The target is an elongation factor EFG domain-containing protein from the Terrabacteria group.

Target sequence: MSFEIASIQALKQGLKDAQPVLLEPVVSLHVKVPDSYTGEVISDLNVKRGRILGMTPDDGITQIDAEVPLAEIQRYAQDLRSVSHGKGTYTLEFNHYDQVPPNLEVKIIEDAKRDKLEEAA

Starting minibinder sequence: NNDDSPKARATVEFEDDEDGYRITIRIRFSDDSFEEKLELFKYSLGIVFNEIEDSDGETDVDVDYDKKDNTLTIILDIYKDDDQ

Folding the sequences together gives this model.
């Protein structure tokens, strides 16, 4: 007697088809600061789950390009003003939405597979 | 390549002054998405409300919309109390 493990694949497909969206908006963030503040800006963005894409120095000002979840930058105007002593500016653009992290999906599938094996006694 | 439409974006700038400081928020809206327009507007209001809530002094807000550029400009002035 074998119930195929195909039910795990069907559940995964049903979740994708029926469950719309565990998405969070990710923005492109472009920060311009005097060169001396670059390190602290990068450190702060890392704490905010930011991905640093690049840095472009230009005549004493460095532009830092990053992708950051919108949820992490709700008070960024205050944070940047503090770190840069009012000398920084930033631009944000909506870029894309990210799904819930893949490890959470893997854990859900593993839990469902474990439950299925326990039923098949 | 098929992605020539400008994306919705917001720029936040600071200007310090001996009487206080100014925050300028410029939102260029995309023509494509009401949801993105609403999110940028909500984000910008969050900045304004947080700064007003945190301020001890007078604040002033000026809002202008330029239909030609599809750009909303919010200027928030935050004033220090004199010689307090």
């Amino acid at each position: 007697m074998s119930f195929e493990i195909a039910s795990i694949q069907a559940l995964k497909q049903g979740l994708k088809d029926a469950q719309p969206v565990l998405l969070e908006p990710v923005v492109s963030l472009h920060v311009k600061v005097p060169d001396s503040y670059t390190g602290e800006v990068i450190s702060d963005l890392n704490v905010k789950r930011g991905r640093i894409l690049g840095m472009t120095p230009d005549d004493g000002i460095t532009q830092i390009d990053a992708e950051v979840p919108l949820a992490e930058i709700q008070r960024y105007a205050q944070d940047l003003r503090s770190v840069s002593h009012g000398k920084g500016t930033y631009t944000l653009e909506f870029n894309h939405y990210d799904q819930v992290p893949p490890n959470l999906e893997v854990k859900i599938i593993e839990d469902a597979k474990r439950d299925k094996l326990e039923e098949a006694a | 390549n098929n992605d020539d439409s400008p994306k919705a974006r917001a720029t936040v700038e600071f200007e310090d002054d001996e009487d206080g400081y100014r925050i300028t928020i410029r939102i260029r809206f995309s023509d494509d998405s009401f949801e993105e327009k609403l999110e940028l507007f909500k984000y910008s209001l969050g900045i304004v409300f947080n700064e007003i809530e945190d301020s001890d002094g007078e604040t002033d807000v000026d809002v202008d919309y330029d239909k030609k550029d599809n750009t909303l400009t919010i200027i928030l002035d935050i004033y220090k109390d004199d010689d307090q």

Every structure and every effect on binding described here comes from computation, with nothing measured in an experiment.

The first step changes the binder's K to A at position 7 and D to A at position 16. K7, in a loop, grazes target F94, while D16, in the first strand, forms a salt bridge with target R81. Should this variant be expected to gain binding?

No, it is predicted to lose a great deal, and the starting design stays. No reliable bound arrangement emerges. Removing the salt bridge is a plausible cause, but the effects of the two changes cannot be separated.

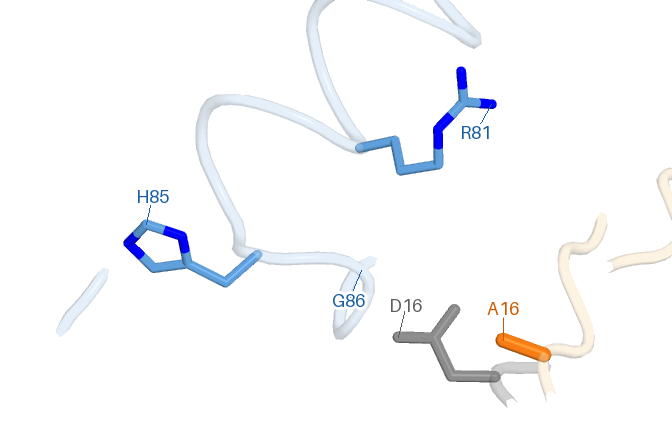
D to A at binder position 16, with the old side chain in gray, the new one in orange, and target R81, H85 and G86 in blue. In every panel, a dashed line is a polar contact in that particular model; the discussion ignores those that don't recur across predictions.

E51, in the binder's helix, lightly touches target Q78. Does E to Q at position 51 make for a weaker predicted binder?

Yes, the modelled binding is weaker, and the change is dropped. Q51 brushes Q78 much as the glutamate does, so the contacts do not explain the loss.

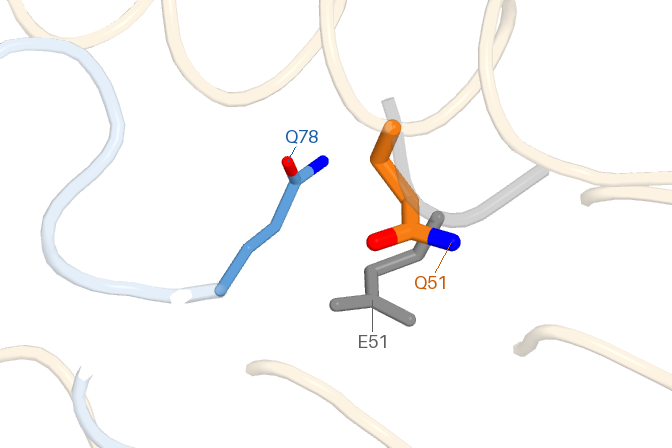
E to Q at binder position 51, beside target Q78.

A10, in the binder's first strand, rests against target L92 and pairs with it through backbone hydrogen bonding. Up, down or flat: where does predicted binding go after A to L at position 10?

Up, and L10 is carried forward. It keeps both the backbone pairing and the packing with L92. The larger hydrophobic side chain probably fills the space beside that leucine more completely.

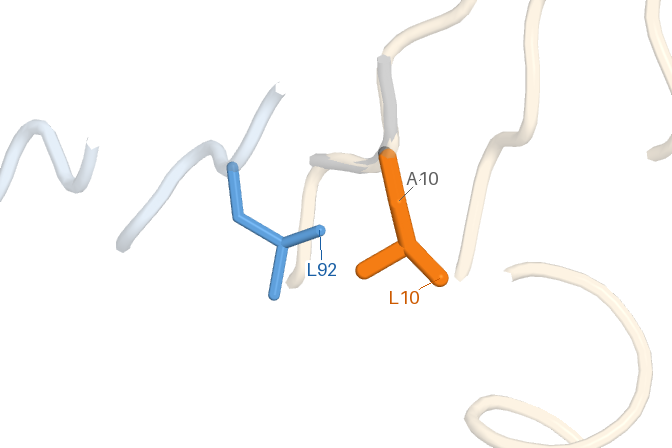
A to L at binder position 10, beside target L92.

L40, in the binder's helix, lies against target F94. Is modelled binding gained or reduced with L to M at position 40?

Neither; it is about level with the best design so far, and L40 stays. M40 still meets F94, but the binder shifts and its L10 no longer packs against target L92. Another flexible, hydrophobic side chain seems acceptable here without offering an advantage.

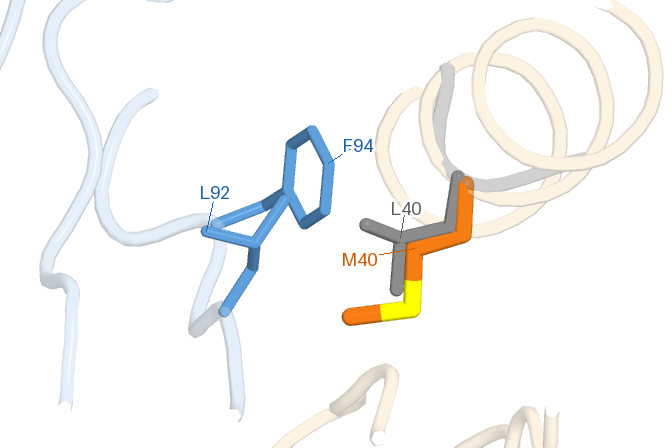
L to M at binder position 40 near target L92 and F94, with the old binder laid onto the new pose.

The binder's loop residue K7 now skims target F94 and N95. With K to Q at position 7, is the binder expected to become less sticky toward the target?

No, it is predicted to be about equally sticky, and the change is not kept. Q7 retains only the faint contact with F94, which suggests that the positive charge here contributes little.

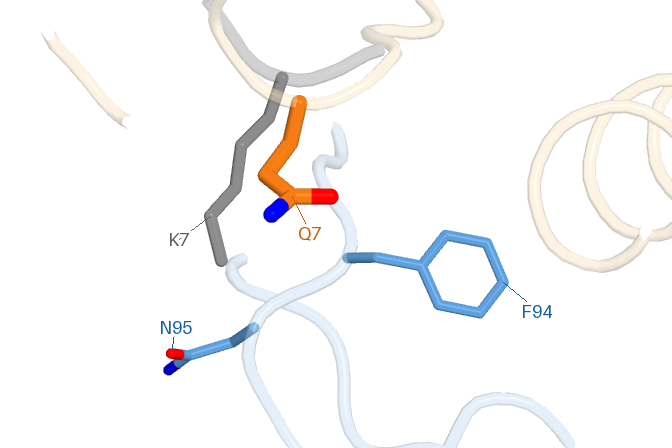
K to Q at binder position 7, near target F94 and N95.

E39, in the binder's helix, leans on target F94. Should E to P at position 39 count as a predicted gain in binding?

No, the computed loss is large, and the proline is discarded. The complex can no longer be modelled with confidence. Proline lacks the backbone NH needed for helical hydrogen bonding, so it probably distorts a helix that supplies much of the interface.

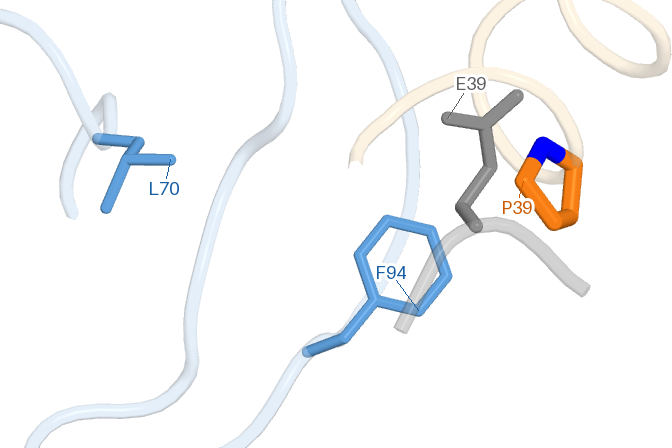
E to P at binder position 39, near target L70 and F94.

This step combines R to E at position 9 with E to I at position 51. R9, in the binder's first strand, lies along target T91 and E93 and forms a salt bridge with the latter, while E51 just reaches target Q78. Does the pair weaken predicted binding?

No, it is roughly unchanged, and neither change is adopted. E9 keeps the T91 contact but puts a negative charge near E93, while I51 settles against Q78. Added packing may offset the repulsion, or both effects may simply be small.

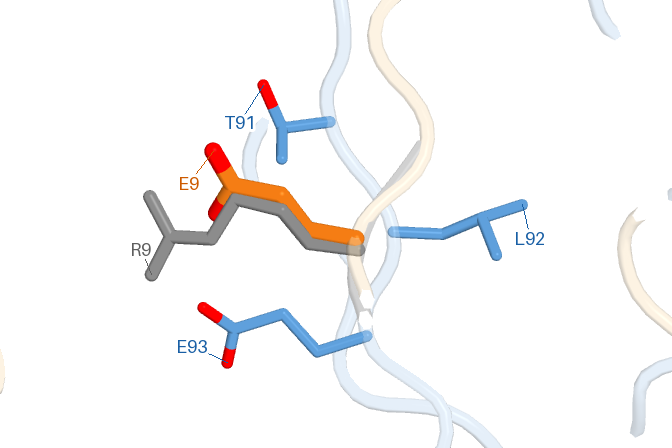
R to E at binder position 9, with target T91, L92 and E93.

In the best design so far, the helix residue E39 still sits against target F94. Is computed binding up, down or flat after E to M at position 39?

Up, so M39 joins L10. The methionine reaches target P25 and L70 as well as F94, although binder L40 gives up its packing against F94. These three target residues form a nonpolar patch, which likely suits a long, uncharged side chain better than a carboxylate.

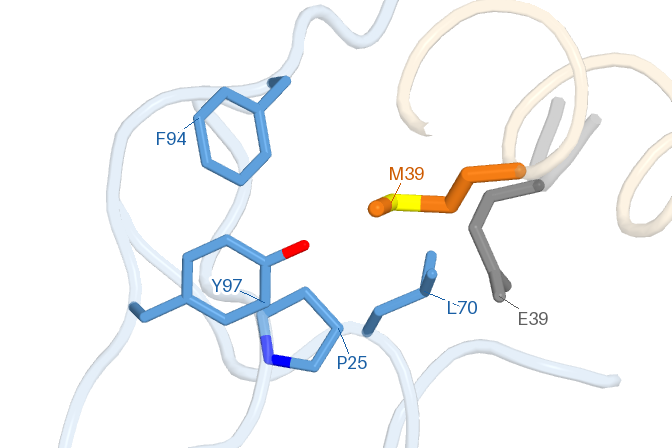
E to M at binder position 39, with target P25, L70, F94 and Y97.

With M39 in place, its helix neighbor L40 makes only glancing contact with target L92. Is predicted binding gained or reduced with L to N at position 40?

Greatly reduced, and L40 is retained. The variant has no dependable placement on the target. Since methionine is tolerated here earlier and polar asparagine now fails, the position probably needs a hydrophobic side chain, perhaps to hold the helix against the rest of the binder.

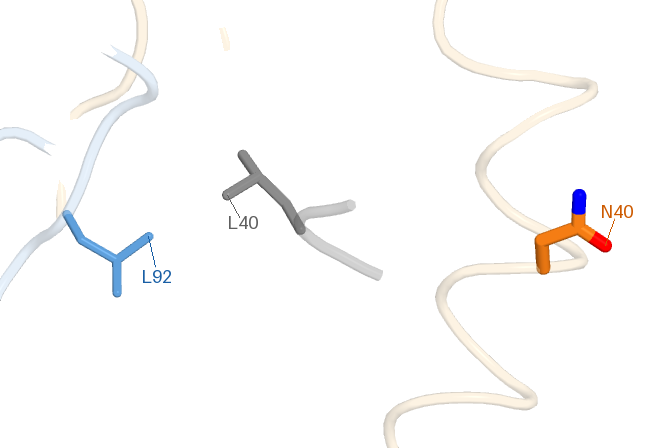
L to N at binder position 40 near target L92, with the variant laid onto the earlier design's pose.

Next come E to Q at position 13 and F to Y at position 29. E13, in the binder's first strand, rests on target T89, while the loop residue F29 has no consistent contact with the target. Does the modelled binder become less sticky?

No, it is about as sticky in the prediction, and both changes are left behind. Q13 only grazes T89, and Y29 finds no regular partner on the target. Close packing at position 13 therefore appears dispensable.

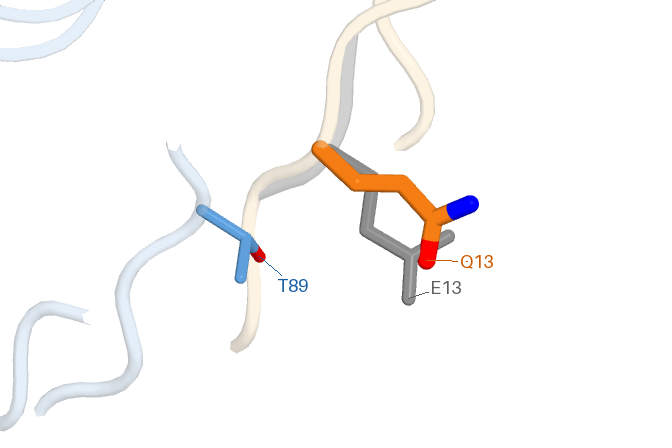
E to Q at binder position 13, beside target T89.

Y21, in the binder's second strand, lies against target R81. Should Y to H at position 21 be expected to improve binding?

No, the predicted effect is about neutral, and Y21 stays. H21 keeps the packing and adds a hydrogen bond to R81. Nearby, binder V12 gains a backbone hydrogen bond to target T89, while binder E13 loses its packing there. The new bonds may do little more than replace bonds to water.

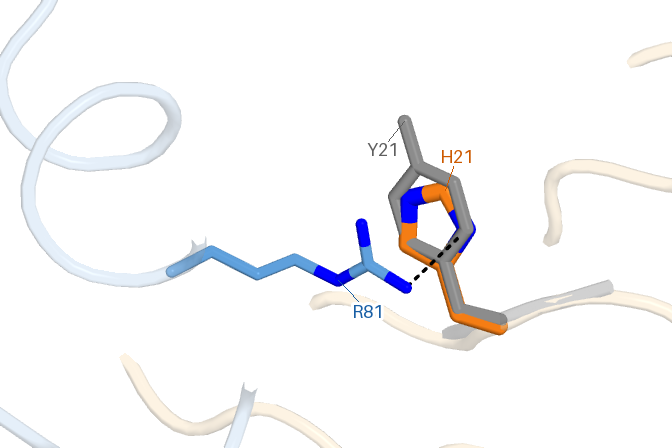
Y to H at binder position 21, beside target R81.

This step pairs R to K at position 9 with I to T at position 47. The binder's strand residue R9 contacts target T91 and E93, and its helix residue I47 covers target A77. Is the result a weaker binder in the model?

No, predicted binding hardly differs, and neither change is kept. K9 packs against E93 alone, and T47 merely brushes target Q74 and A77. The contacts do not explain why this thinner packing carries no clear cost.

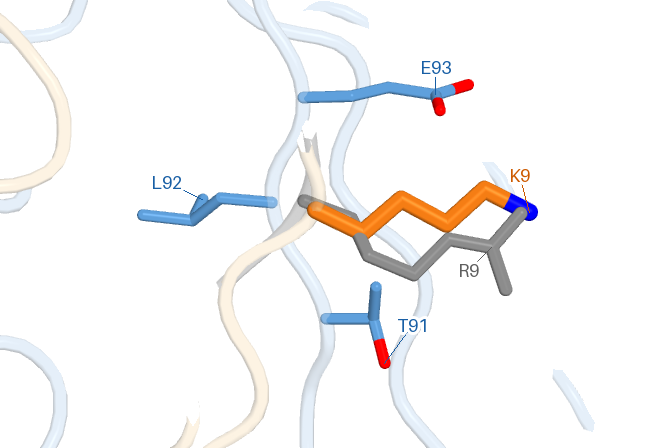
R to K at binder position 9, with target T91, L92 and E93.

Binder L10 has its backbone pairing and packing with target L92, while N50, in the helix, rests against target R75 and hydrogen bonds to it. Up, down or flat: what is predicted for L to Y at position 10 together with N to D at position 50?

Far down, and the pair is rejected. Y10 keeps the L92 contacts, D50 forms a salt bridge with R75, and binder E51 gains one with target R81. However, the binder shifts: its R9 and T11 lose their packing and hydrogen bond, respectively, with target T91, and its Y43 stops packing against target Y90. Tyrosine may be too bulky at position 10, though neither change is tested alone.

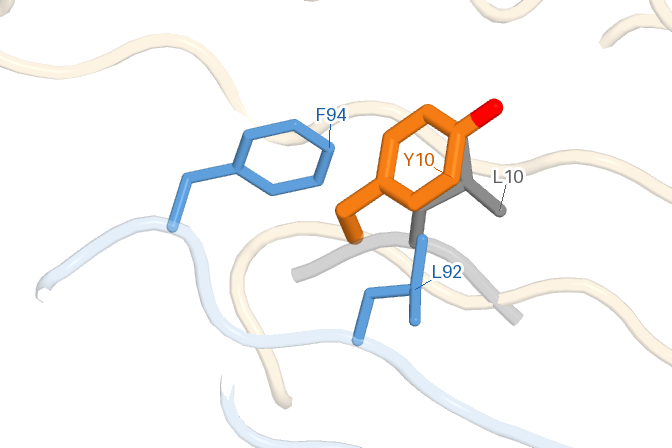
L to Y at binder position 10, near target L92 and F94.

In the binder's helix, M39 spans target P25, L70 and F94, and N50 packs and hydrogen bonds with target R75. Is computed binding gained or reduced with M to I at position 39 plus N to T at position 50?

Sharply reduced, so M39 and N50 remain. I39 reaches only F94, and T50 leaves R75 for target Q78. Binder L40 regains F94 and binder E51 forms a salt bridge with target R81, without making up the difference. Either change could be responsible, as both give up contacts and both introduce beta-branched residues, which tend to suit helices less well than methionine does.

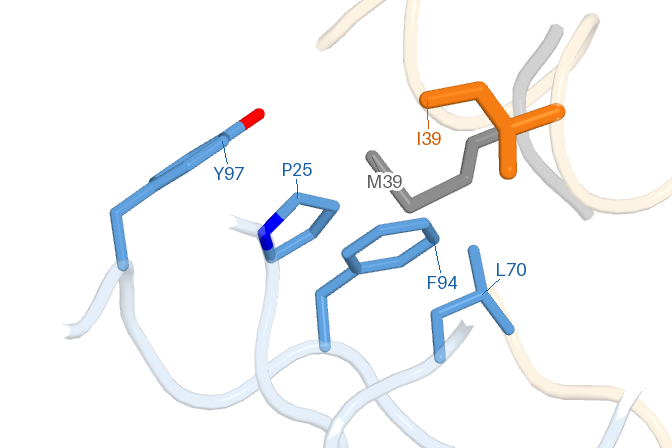
M to I at binder position 39, with target P25, L70, F94 and Y97.

The binder's loop residue S33 has no lasting contact with the target, while E36, early in the helix, sits against target F94. With S to P at position 33 and E to Q at position 36, is the binder expected to become less sticky?

No, it is predicted to become stickier, and both changes are carried forward. P33 likewise has no steady partner and Q36 still meets F94, so the contacts offer no clear explanation. Proline may stiffen the loop leading into the helix, or a neutral amide may sit more comfortably beside the aromatic ring, but neither change can be credited alone.

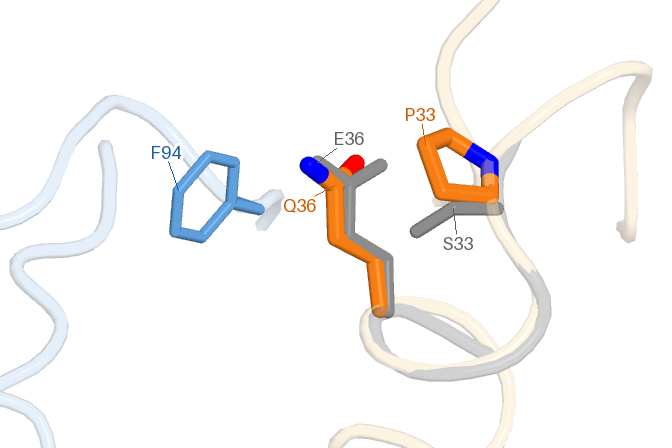
E to Q at binder position 36 and S to P at position 33, with target F94.

Neither N1, at the binder's tip, nor I23, in its second strand, touches the target consistently. Should N to P at position 1 with I to T at position 23 be considered a predicted gain in binding?

No, the computed effect is roughly neutral, and the pair is set aside. P1 makes no regular contact, T23 grazes target R81, and binder R9 loses its salt bridge with target E93. This again suggests that the bridge is not essential.

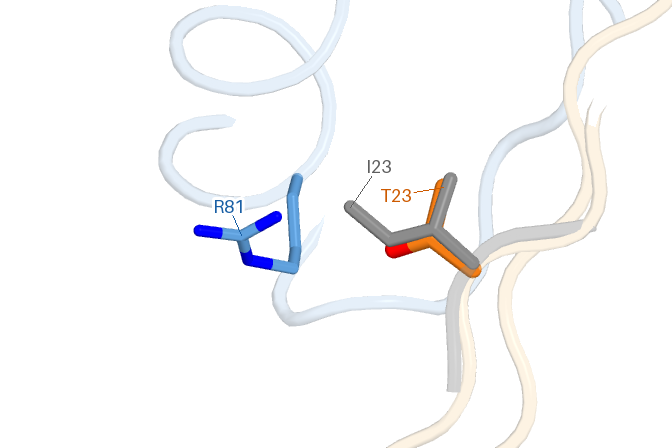
I to T at binder position 23, near target R81.

The best design overall carries A to L at position 10, S to P at position 33, E to Q at position 36 and E to M at position 39. It is predicted to bind far better than the starting design, and its interface is modelled with confidence.

Final sequence: NNDDSPKARLTVEFEDDEDGYRITIRIRFSDDPFEQKLMLFKYSLGIVFNEIEDSDGETDVDVDYDKKDNTLTIILDIYKDDDQ

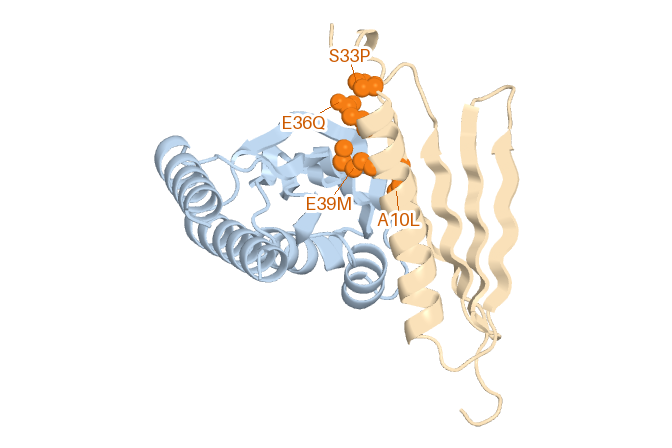
The whole final complex, with the target in pale blue, the binder in pale orange, and side chains that differ from the start as orange spheres.

The predictions favor a binder that pairs a strand with the target's sheet and lays a helix over the adjoining nonpolar surface. Binder L10 and V12 make the backbone pairing with target L92 and Y90, and leucine outperforms alanine at position 10. In the helix, long, flexible M39 is favored for reaching target P25, L70 and F94, position 40 appears to need a hydrophobic residue, and P33 and Q36 help as a pair.

Binder F14 lies against target A77, R81 and G88, and binder Y43 combines aromatic packing with hydrogen bonds to target I73 and Y90. Both look central, although neither is varied. The target's arginines are met by acidic or polar binder residues, R81 by D16 and R75 by N50 and D54. Every variant replacing D16 or N50 fares much worse, though always alongside another change.

The predictions argue against proline at binder position 39, asparagine at 40 and glutamine at 51, and less certainly against tyrosine at 10 and isoleucine at 39. They tolerate the changes tried at positions 9, 13 and 21, and overall they favor well-fitted hydrophobic packing over simply adding hydrogen bonds or salt bridges.